The target is an A-factor biosynthesis hotdog domain-containing protein from Gammaproteobacteria.

Target sequence: MNLSENVSEKFQLWTKEFNTAPPPRLDKKLVHKYLAENVFVSRVESLGTEQPDSFISQLAFESNHTFFFEHPLDHVPGLMLIEAGRQATIAISHLFLDVPYECVFIVNKLNTEFNIFAELELPVFLIGTVRNKRYQHGNLYEFQSEGNFIQGEQSIGFMNGIATLYHKSEYQHLRAV

Starting minibinder: GMSEEELTLEANRQFLEVIYSEPPEERARFRKALREIRELHRRLAKASGEEARRLRREIREKARDLLRDLEEARRRR

Here is the predicted structure of the unmutated complex.
Amino acid sequence: MNLSENVSEKFQLWTKEFNTAPPPRLDKKLVHKYLAENVFVSRVESLGTEQPDSFISQLAFESNHTFFFEHPLDHVPGLMLIEAGRQATIAISHLFLDVPYECVFIVNKLNTEFNIFAELELPVFLIGTVRNKRYQHGNLYEFQSEGNFIQGEQSIGFMNGIATLYHKSEYQHLRAV
Amino acid sequence: GMSEEELTLEANRQFLEVIYSEPPEERARFRKALREIRELHRRLAKASGEEARRLRREIREKARDLLRDLEEARRRR
């Protein structure tokens, strides 16, 4: 099955809940934002032991966001989807990969493609897979991520990347002036 | 028949199938219908008794009306 039954059933449940009462957005600290209005993820879950490096996310968008909707659009802009994917990846890292909140995330590579408009009236989901985790002195310092954006059980695009994590002391040393 | 939840999910699915190819006036009309149905679901979540039964009936009626319009839009394509 291209989309597993478990994932499909979960997304149907999340859509039912969205129609009733959309979930609150994640804590802004989980996604490294200062303003709650700039949080575009409402939940993240692990796919469990059968897919231990895979995660599903529900994204959240408002069409009144001043930056991303400075000129009116009837769909979610691609750059807003990219930011939501970045936030989901950070949240996954803190919640499931033992990454400390003070780590600095640097995007080293980003490859993305959007093929279908994301409609504002329905939730957008993200299926993410973390690969090639690399550790130094017990600390995760690099991983690859692959993300597939889903709406209505259909892929609307993807976002793949490599992130480097600098722990607090490393980053302070690296950027010392 | 289908429950208010099942009808709404089917309307969501068919909306995504047709919306890209619809003219602006039809897109706006369909979006409005979806928003109205979603507002009724949100009221239903806070309701009980006869009000909840009335809201379920209203959601089913509106979802069926929307599905009829969406199916016609699909046939025009």
């Amino acid at each position: 099955m291209n989309l597993s039954e478990n994932v499909s059933e979960k997304f149907q449940l999340w859509t039912k809940e969205f129609n009733t009462a959309p979930p609150p957005r994640l804590d802004k600290k989980l996604v490294h934002k200062y303003l709650a209005e700039n949080v575009f993820v409402s939940r993240v879950e692990s796919l469990g032991t059968e897919q231990p490096d895979s995660f599903i996310s529900q994204l959240a968008f408002e069409s009144n966001h001043t930056f991303f909707f400075e000129h009116p659009l009837d769909h979610v802009p691609g750059l807003m989807l990219i930011e939501a994917g970045r936030q989901a990846t950070i949240a996954i890292s803190h919640l499931f990969l033992d990454v400390p909140y003070e780590c600095v995330f640097i995007v080293n590579k980003l490859n993305t493609e959007f093929n279908i408009f994301a409609e504002l009236e329905l939730p957008v989901f993200l299926i993410g897979t973390v690969r090639n985790k690399r550790y130094q002195h017990g600390n995760l310092y690099e991983f690859q991520s692959e993300g597939n954006f889903i709406q209505g059980e259909q892929s609307i695009g993807f976002m793949n990347g490599i992130a480097t994590l600098y722990h607090k002391s490393e980053y302070q040393h690296l950027r010392a002036v | 028949g289908m429950s208010e939840e099942e009808l709404t999910l089917e309307a969501n699915r068919q909306f995504l199938e047709v919306i890209y190819s619809e003219p602006p006036e039809e897109r706006a009309r369909f979006r409005k219908a979806l928003r109205e149905i979603r507002e009724l679901h949100r009221r239903l979540a806070k309701a009980s008794g006869e009000e909840a039964r009335r809201l379920r009936r209203e959601i089913r009626e509106k979802a069926r009306d929307l599905l009829r319009d969406l199916e016609e839009a699909r046939r025009r394509r």

All structures and binding effects here were predicted, not measured.

Trial 1 made two binder substitutions, E to W at position 5 and L to K at position 34, where the old residues grazed target K16 and E121, respectively. The pair was predicted to weaken binding greatly, and no reliable complex emerged. The added bulk, the new charge or both may have been responsible.

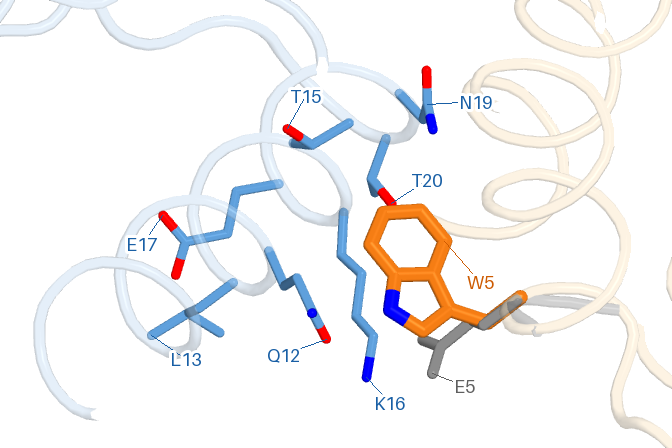
E to W at position 5, overlaid on the parent's pose near target K16 and N19, with the old side chain gray, the new one orange and target residues blue. The close-ups each come from a single predicted structure, whose polar contacts are dashed; the description keeps to bonds found in a majority of the models.

Trial 2 changed Y to R at position 20, in a binder loop where the tyrosine lay against target F117. Predicted recognition improved, and this became the parent. The arginine packed against target I116 instead, and its positive charge may have suited the nearby acidic E119.

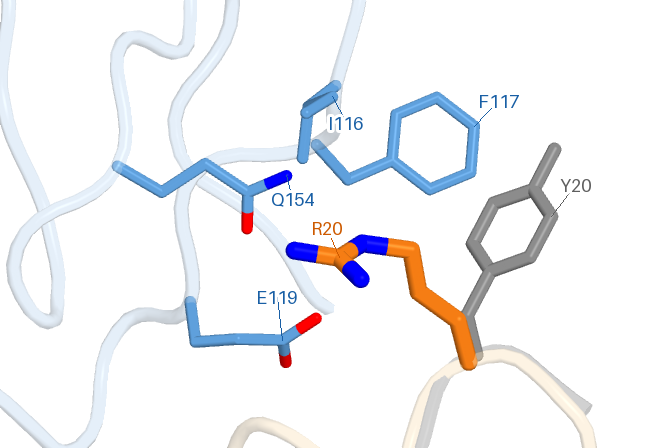
Y to R at position 20, with target I116, F117 and E119.

Trial 3 took R to L at position 20, replacing the arginine that rested on target I116. The model flagged it as probably far looser than the parent. Leucine touched target F117, as tyrosine had, and binder H41 picked up target T20. Since arginine beat both, hydrophobic contact with F117 was apparently less useful than a long, charged side chain.

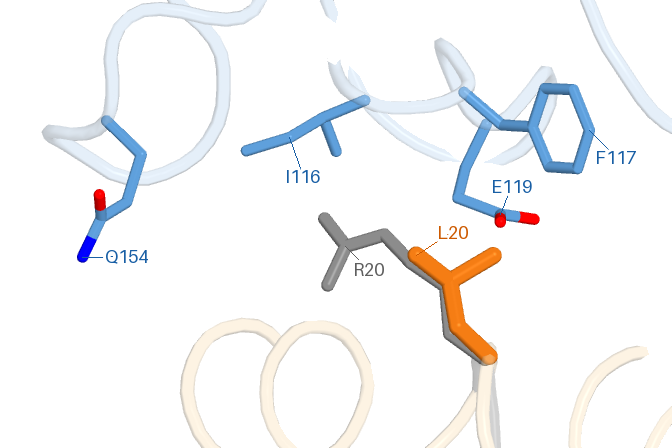
R to L at position 20, with target I116, F117 and E119.

Trial 4 combined T to Q at position 8 with R to Y at position 42. The threonine brushed target N19, while the arginine hydrogen-bonded to the target's F18 backbone and packed against T20 and P22. The computed verdict was strongly unfavorable. Glutamine settled against N19, but tyrosine kept only P22. Losing the backbone bond was a plausible cause, though neither substitution was tried alone.

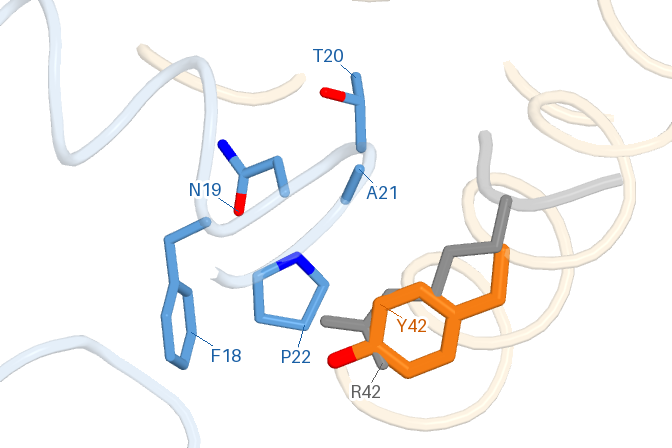
R to Y at position 42, with target F18, T20 and P22.

Trial 5 paired L to Q at position 9 with R to N at position 38. The leucine covered target T15 and K16, and the arginine lay along target F18 and N19 while bonding to the E121 backbone. Modelled binding weakened. Glutamine only skimmed target Q12, and asparagine kept the backbone bond without the packing. Binder L34 and A45 gained contacts, but binder N12 lost its bond to target N19, and R42 left target P22. Reduced packing at both substituted sites probably contributed.

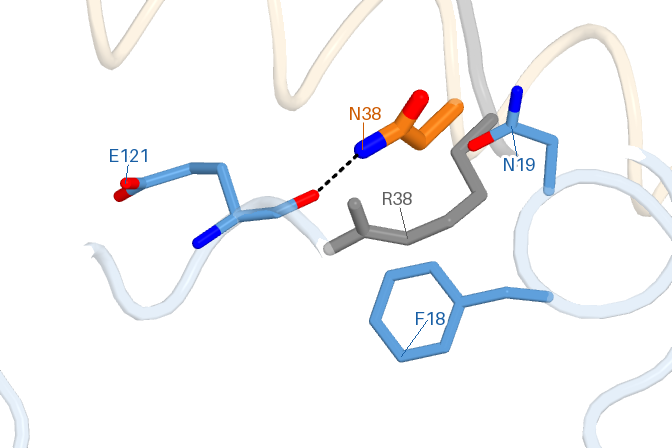
R to N at position 38, with target F18, N19 and E121.

Trial 6 tested L to A at position 34, where leucine lightly touched target E121. Recognition was predicted to deteriorate. Alanine packed against E121, and binder H41 and A45 reached target T20, but binder N12 again lost its bond to target N19. The smaller side chain may have let the helices shift unfavorably.

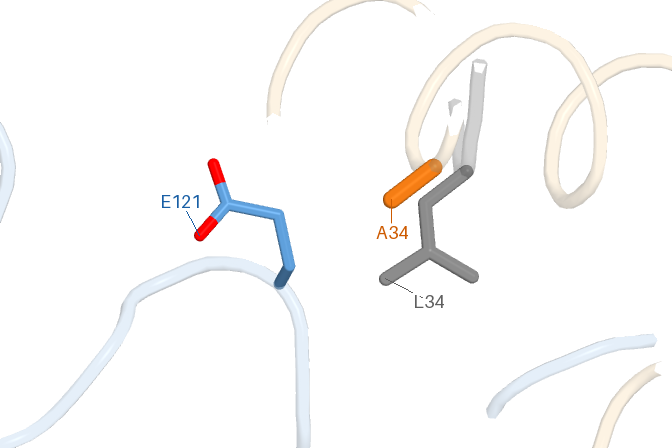
L to A at position 34, with target E121.

Trial 7 changed N to I at position 12, in the first helix, where asparagine hydrogen-bonded to target N19 and leaned on L122. It came out as probably much looser than the parent, with no dependable pose. Isoleucine's side chain cannot form hydrogen bonds, which suggested that the polar amide mattered.

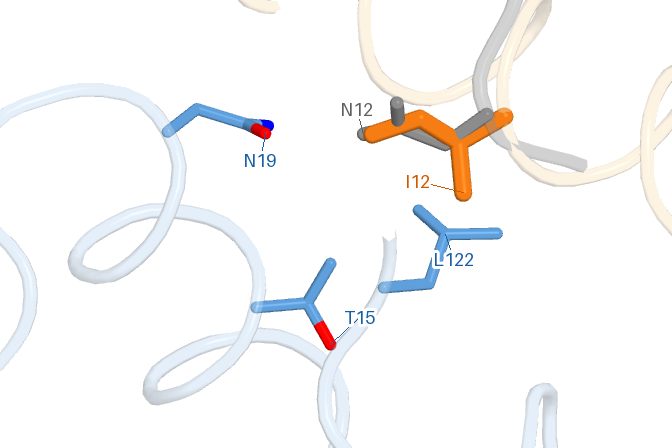
N to I at position 12, with target T15, N19 and L122.

Trial 8 made R to H at position 27 and R to M at position 38. The first arginine formed a salt bridge with target D74, and the second contacted target F18, N19 and the E121 backbone. The computed call was unfavorable. Histidine made no lasting contact, and methionine kept only N19. Binder R31 lost its bond to the D74 backbone, although R20 gained bonds to target Q151 and Q154. Removing two positive charges facing acidic residues was a likely cost.

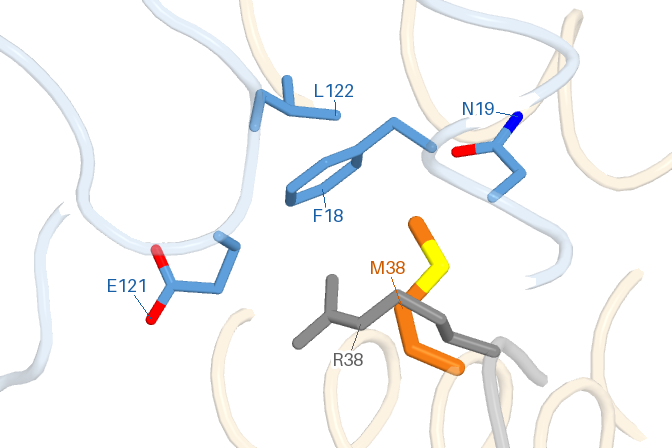
R to M at position 38, with target F18, N19 and E121.

Trial 9 joined L to Y at position 16 with H to R at position 41. The leucine nestled among target E119, L122 and Q151, and the histidine touched target N19. Predicted binding weakened sharply, leaving no trustworthy pose. Tyrosine may have crowded the leucine's site, but the arginine could also have contributed.

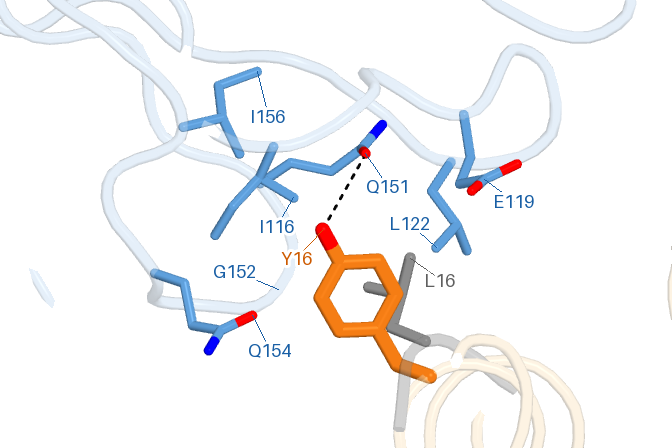
L to Y at position 16, with target E119, L122 and Q151.

Trial 10 put R to Y at both positions 35 and 38. R35 packed and formed a salt bridge with target E121, while R38 bonded to that residue's backbone and lay against F18 and N19. Recognition was expected to deteriorate badly, and the complex could not be placed reliably. Two stiff rings perhaps fitted this surface less well than flexible arginines.

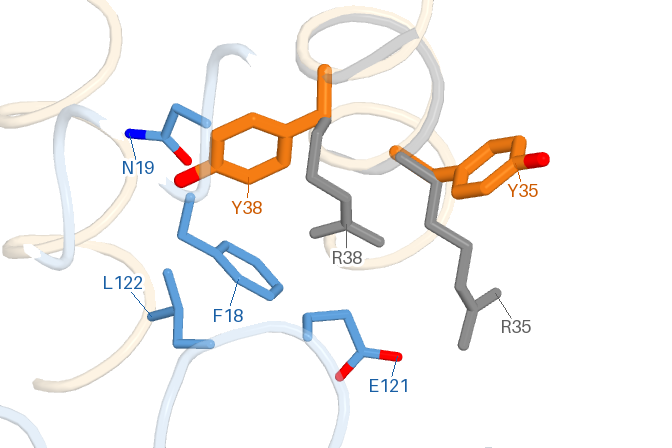
R to Y at positions 35 and 38, overlaid on the parent's pose, with target F18, N19 and E121.

Trial 11 made I to V at position 19, which touched target E119, and L to F at position 66, a third-helix site with no steady target contact. The pair was rated probably tighter and became the parent. Valine kept E119, phenylalanine stayed off the interface, and binder L34 gained target L122. A subtle repacking may have helped, but neither substitution could be credited alone.

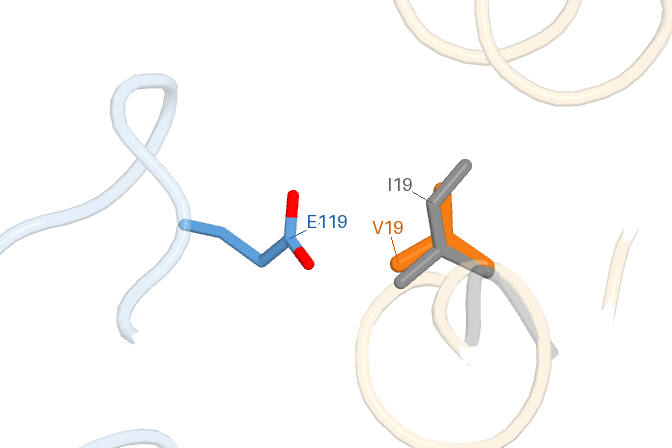
I to V at position 19, with target E119.

Trial 12 combined F to Y at position 15 with L to K at position 16. Both old residues packed against target L122, and the leucine also met E119 and Q151. The prediction was strongly unfavorable, with no credible pose. Adding a hydroxyl and a charge beside L122 plausibly spoiled a hydrophobic contact.

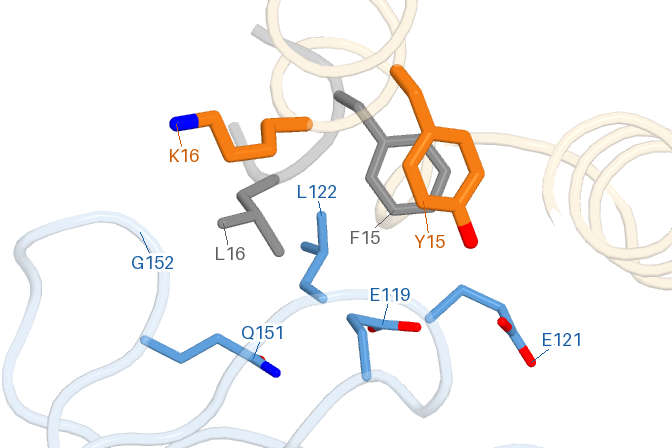
F to Y at position 15 and L to K at position 16, with target E119, L122 and Q151.

Trial 13 paired E to Y at position 4, which had no steady target contact, with R to M at position 35, which formed a salt bridge with target E121. Predicted binding strengthened, and both were carried forward. Tyrosine stayed clear of the target, methionine packed against E121, and binder H41 regained target N19. That salt bridge seemed dispensable, though the source of the gain was unresolved.

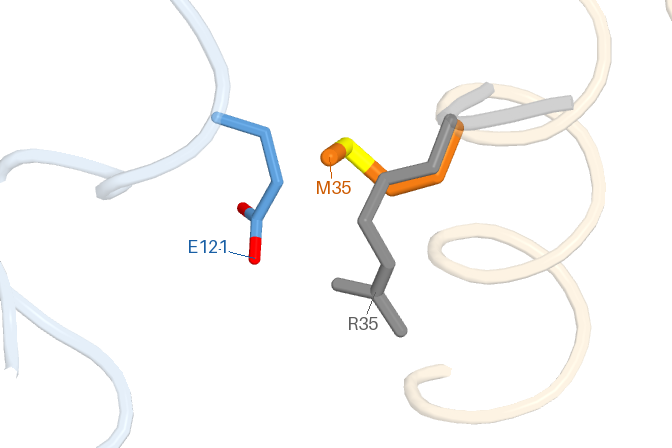
R to M at position 35, with target E121.

Trial 14 changed Q to R at position 14, a first-helix site that did not consistently touch the target. Modelled recognition continued essentially unaltered, so the parent stayed. Arginine found no stable partner either, which probably explained the indifference.

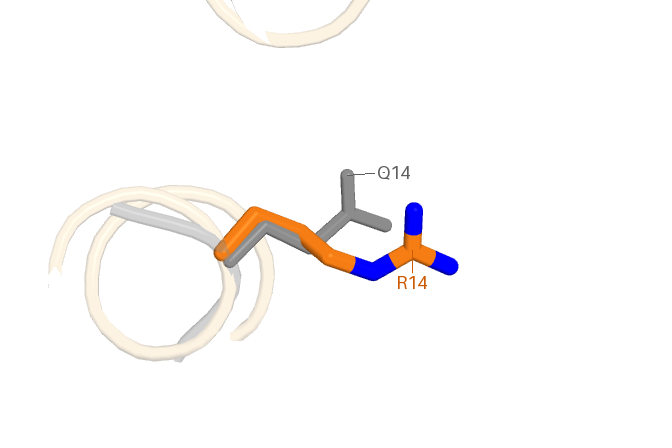
Q to R at position 14, with no target residue close enough to draw.

Trial 15 tested H to T at position 41, where histidine rested on target N19. It was flagged as probably indistinguishable from the parent and was not kept. Threonine held the same contact. Binder R38 gained a hydrogen bond to N19 while L34 lost target L122, changes that may have offset each other.

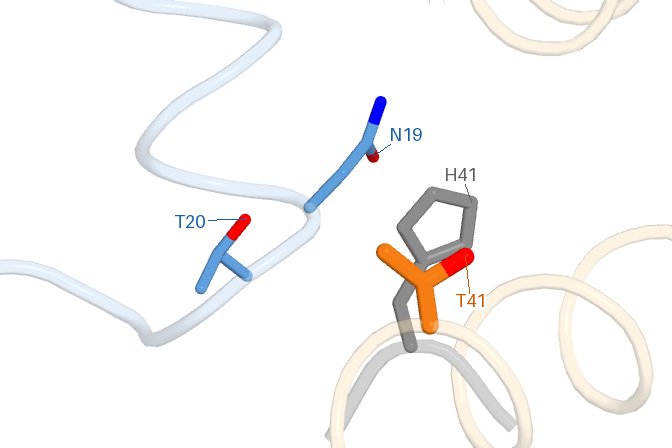
H to T at position 41, with target N19 and T20.

Trial 16 made L to F at position 34 and R to S at position 42. The leucine touched target L122, and the arginine bonded to the target backbone at F18 and N19 while packing against T20 and P22. The computed call was heavily unfavorable, and no reliable pose remained. Serine was probably too short to make those bonds, and phenylalanine may have been too bulky.

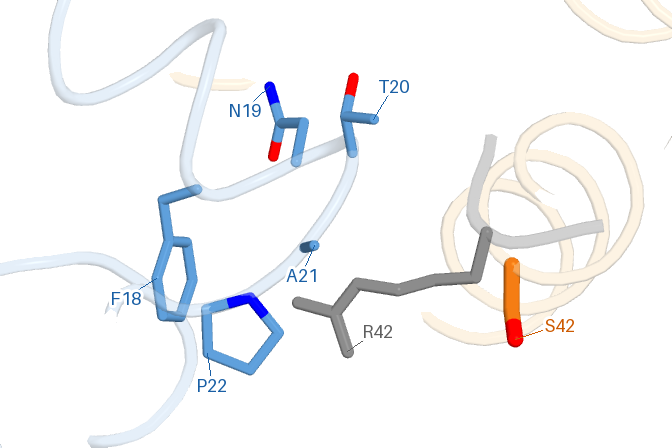
R to S at position 42, overlaid on the parent's pose, with target F18, N19, T20 and P22.

The best design came from trial 13, and was predicted to bind far better than the start, with a confidently modelled interface. It carried E to Y at position 4, I to V at 19, Y to R at 20, R to M at 35 and L to F at 66. Here its R20 formed a salt bridge with target E119 and hydrogen bonds to Q151 and the F117 backbone.

Final sequence: GMSYEELTLEANRQFLEVVRSEPPEERARFRKALMEIRELHRRLAKASGEEARRLRREIREKARDFLRDLEEARRRR

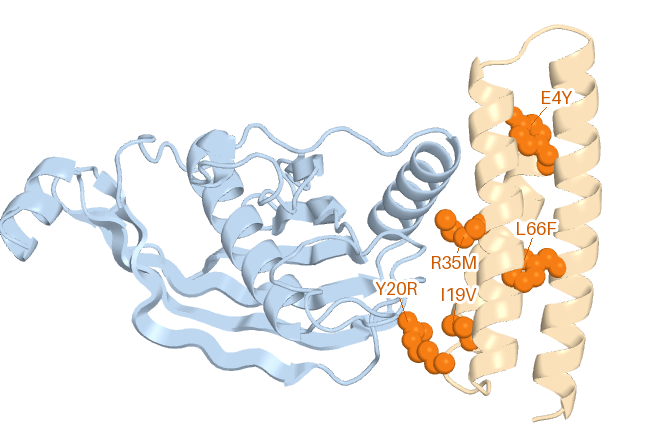
The final complex, with the target pale blue, the binder pale orange and side chains that differ from the start as orange spheres.

For this target, the predictions favored a hydrophobic center bordered by arginines. Binder F15, L16 and L34 covered target L122, with L9 on target T15 and K16, and N12 supplying an amide for target N19. Binder R20 faced target E119, R27 and R31 paired with the acidic D74, E119 and E121 patch, and R38 and R42 reached the target's backbone. Positions 14 and 41 tolerated the polar substitutions tried singly, and valine at 19 and methionine at 35 were compatible with improvement.

The clearest things to avoid, each isolated by a single substitution, were leucine or tyrosine at 20, isoleucine at 12 and alanine at 34. The predictions also disfavored replacing R27, R38 or R42, or adding bulk or polarity at 15, 16 and 34, though that evidence came only from paired substitutions.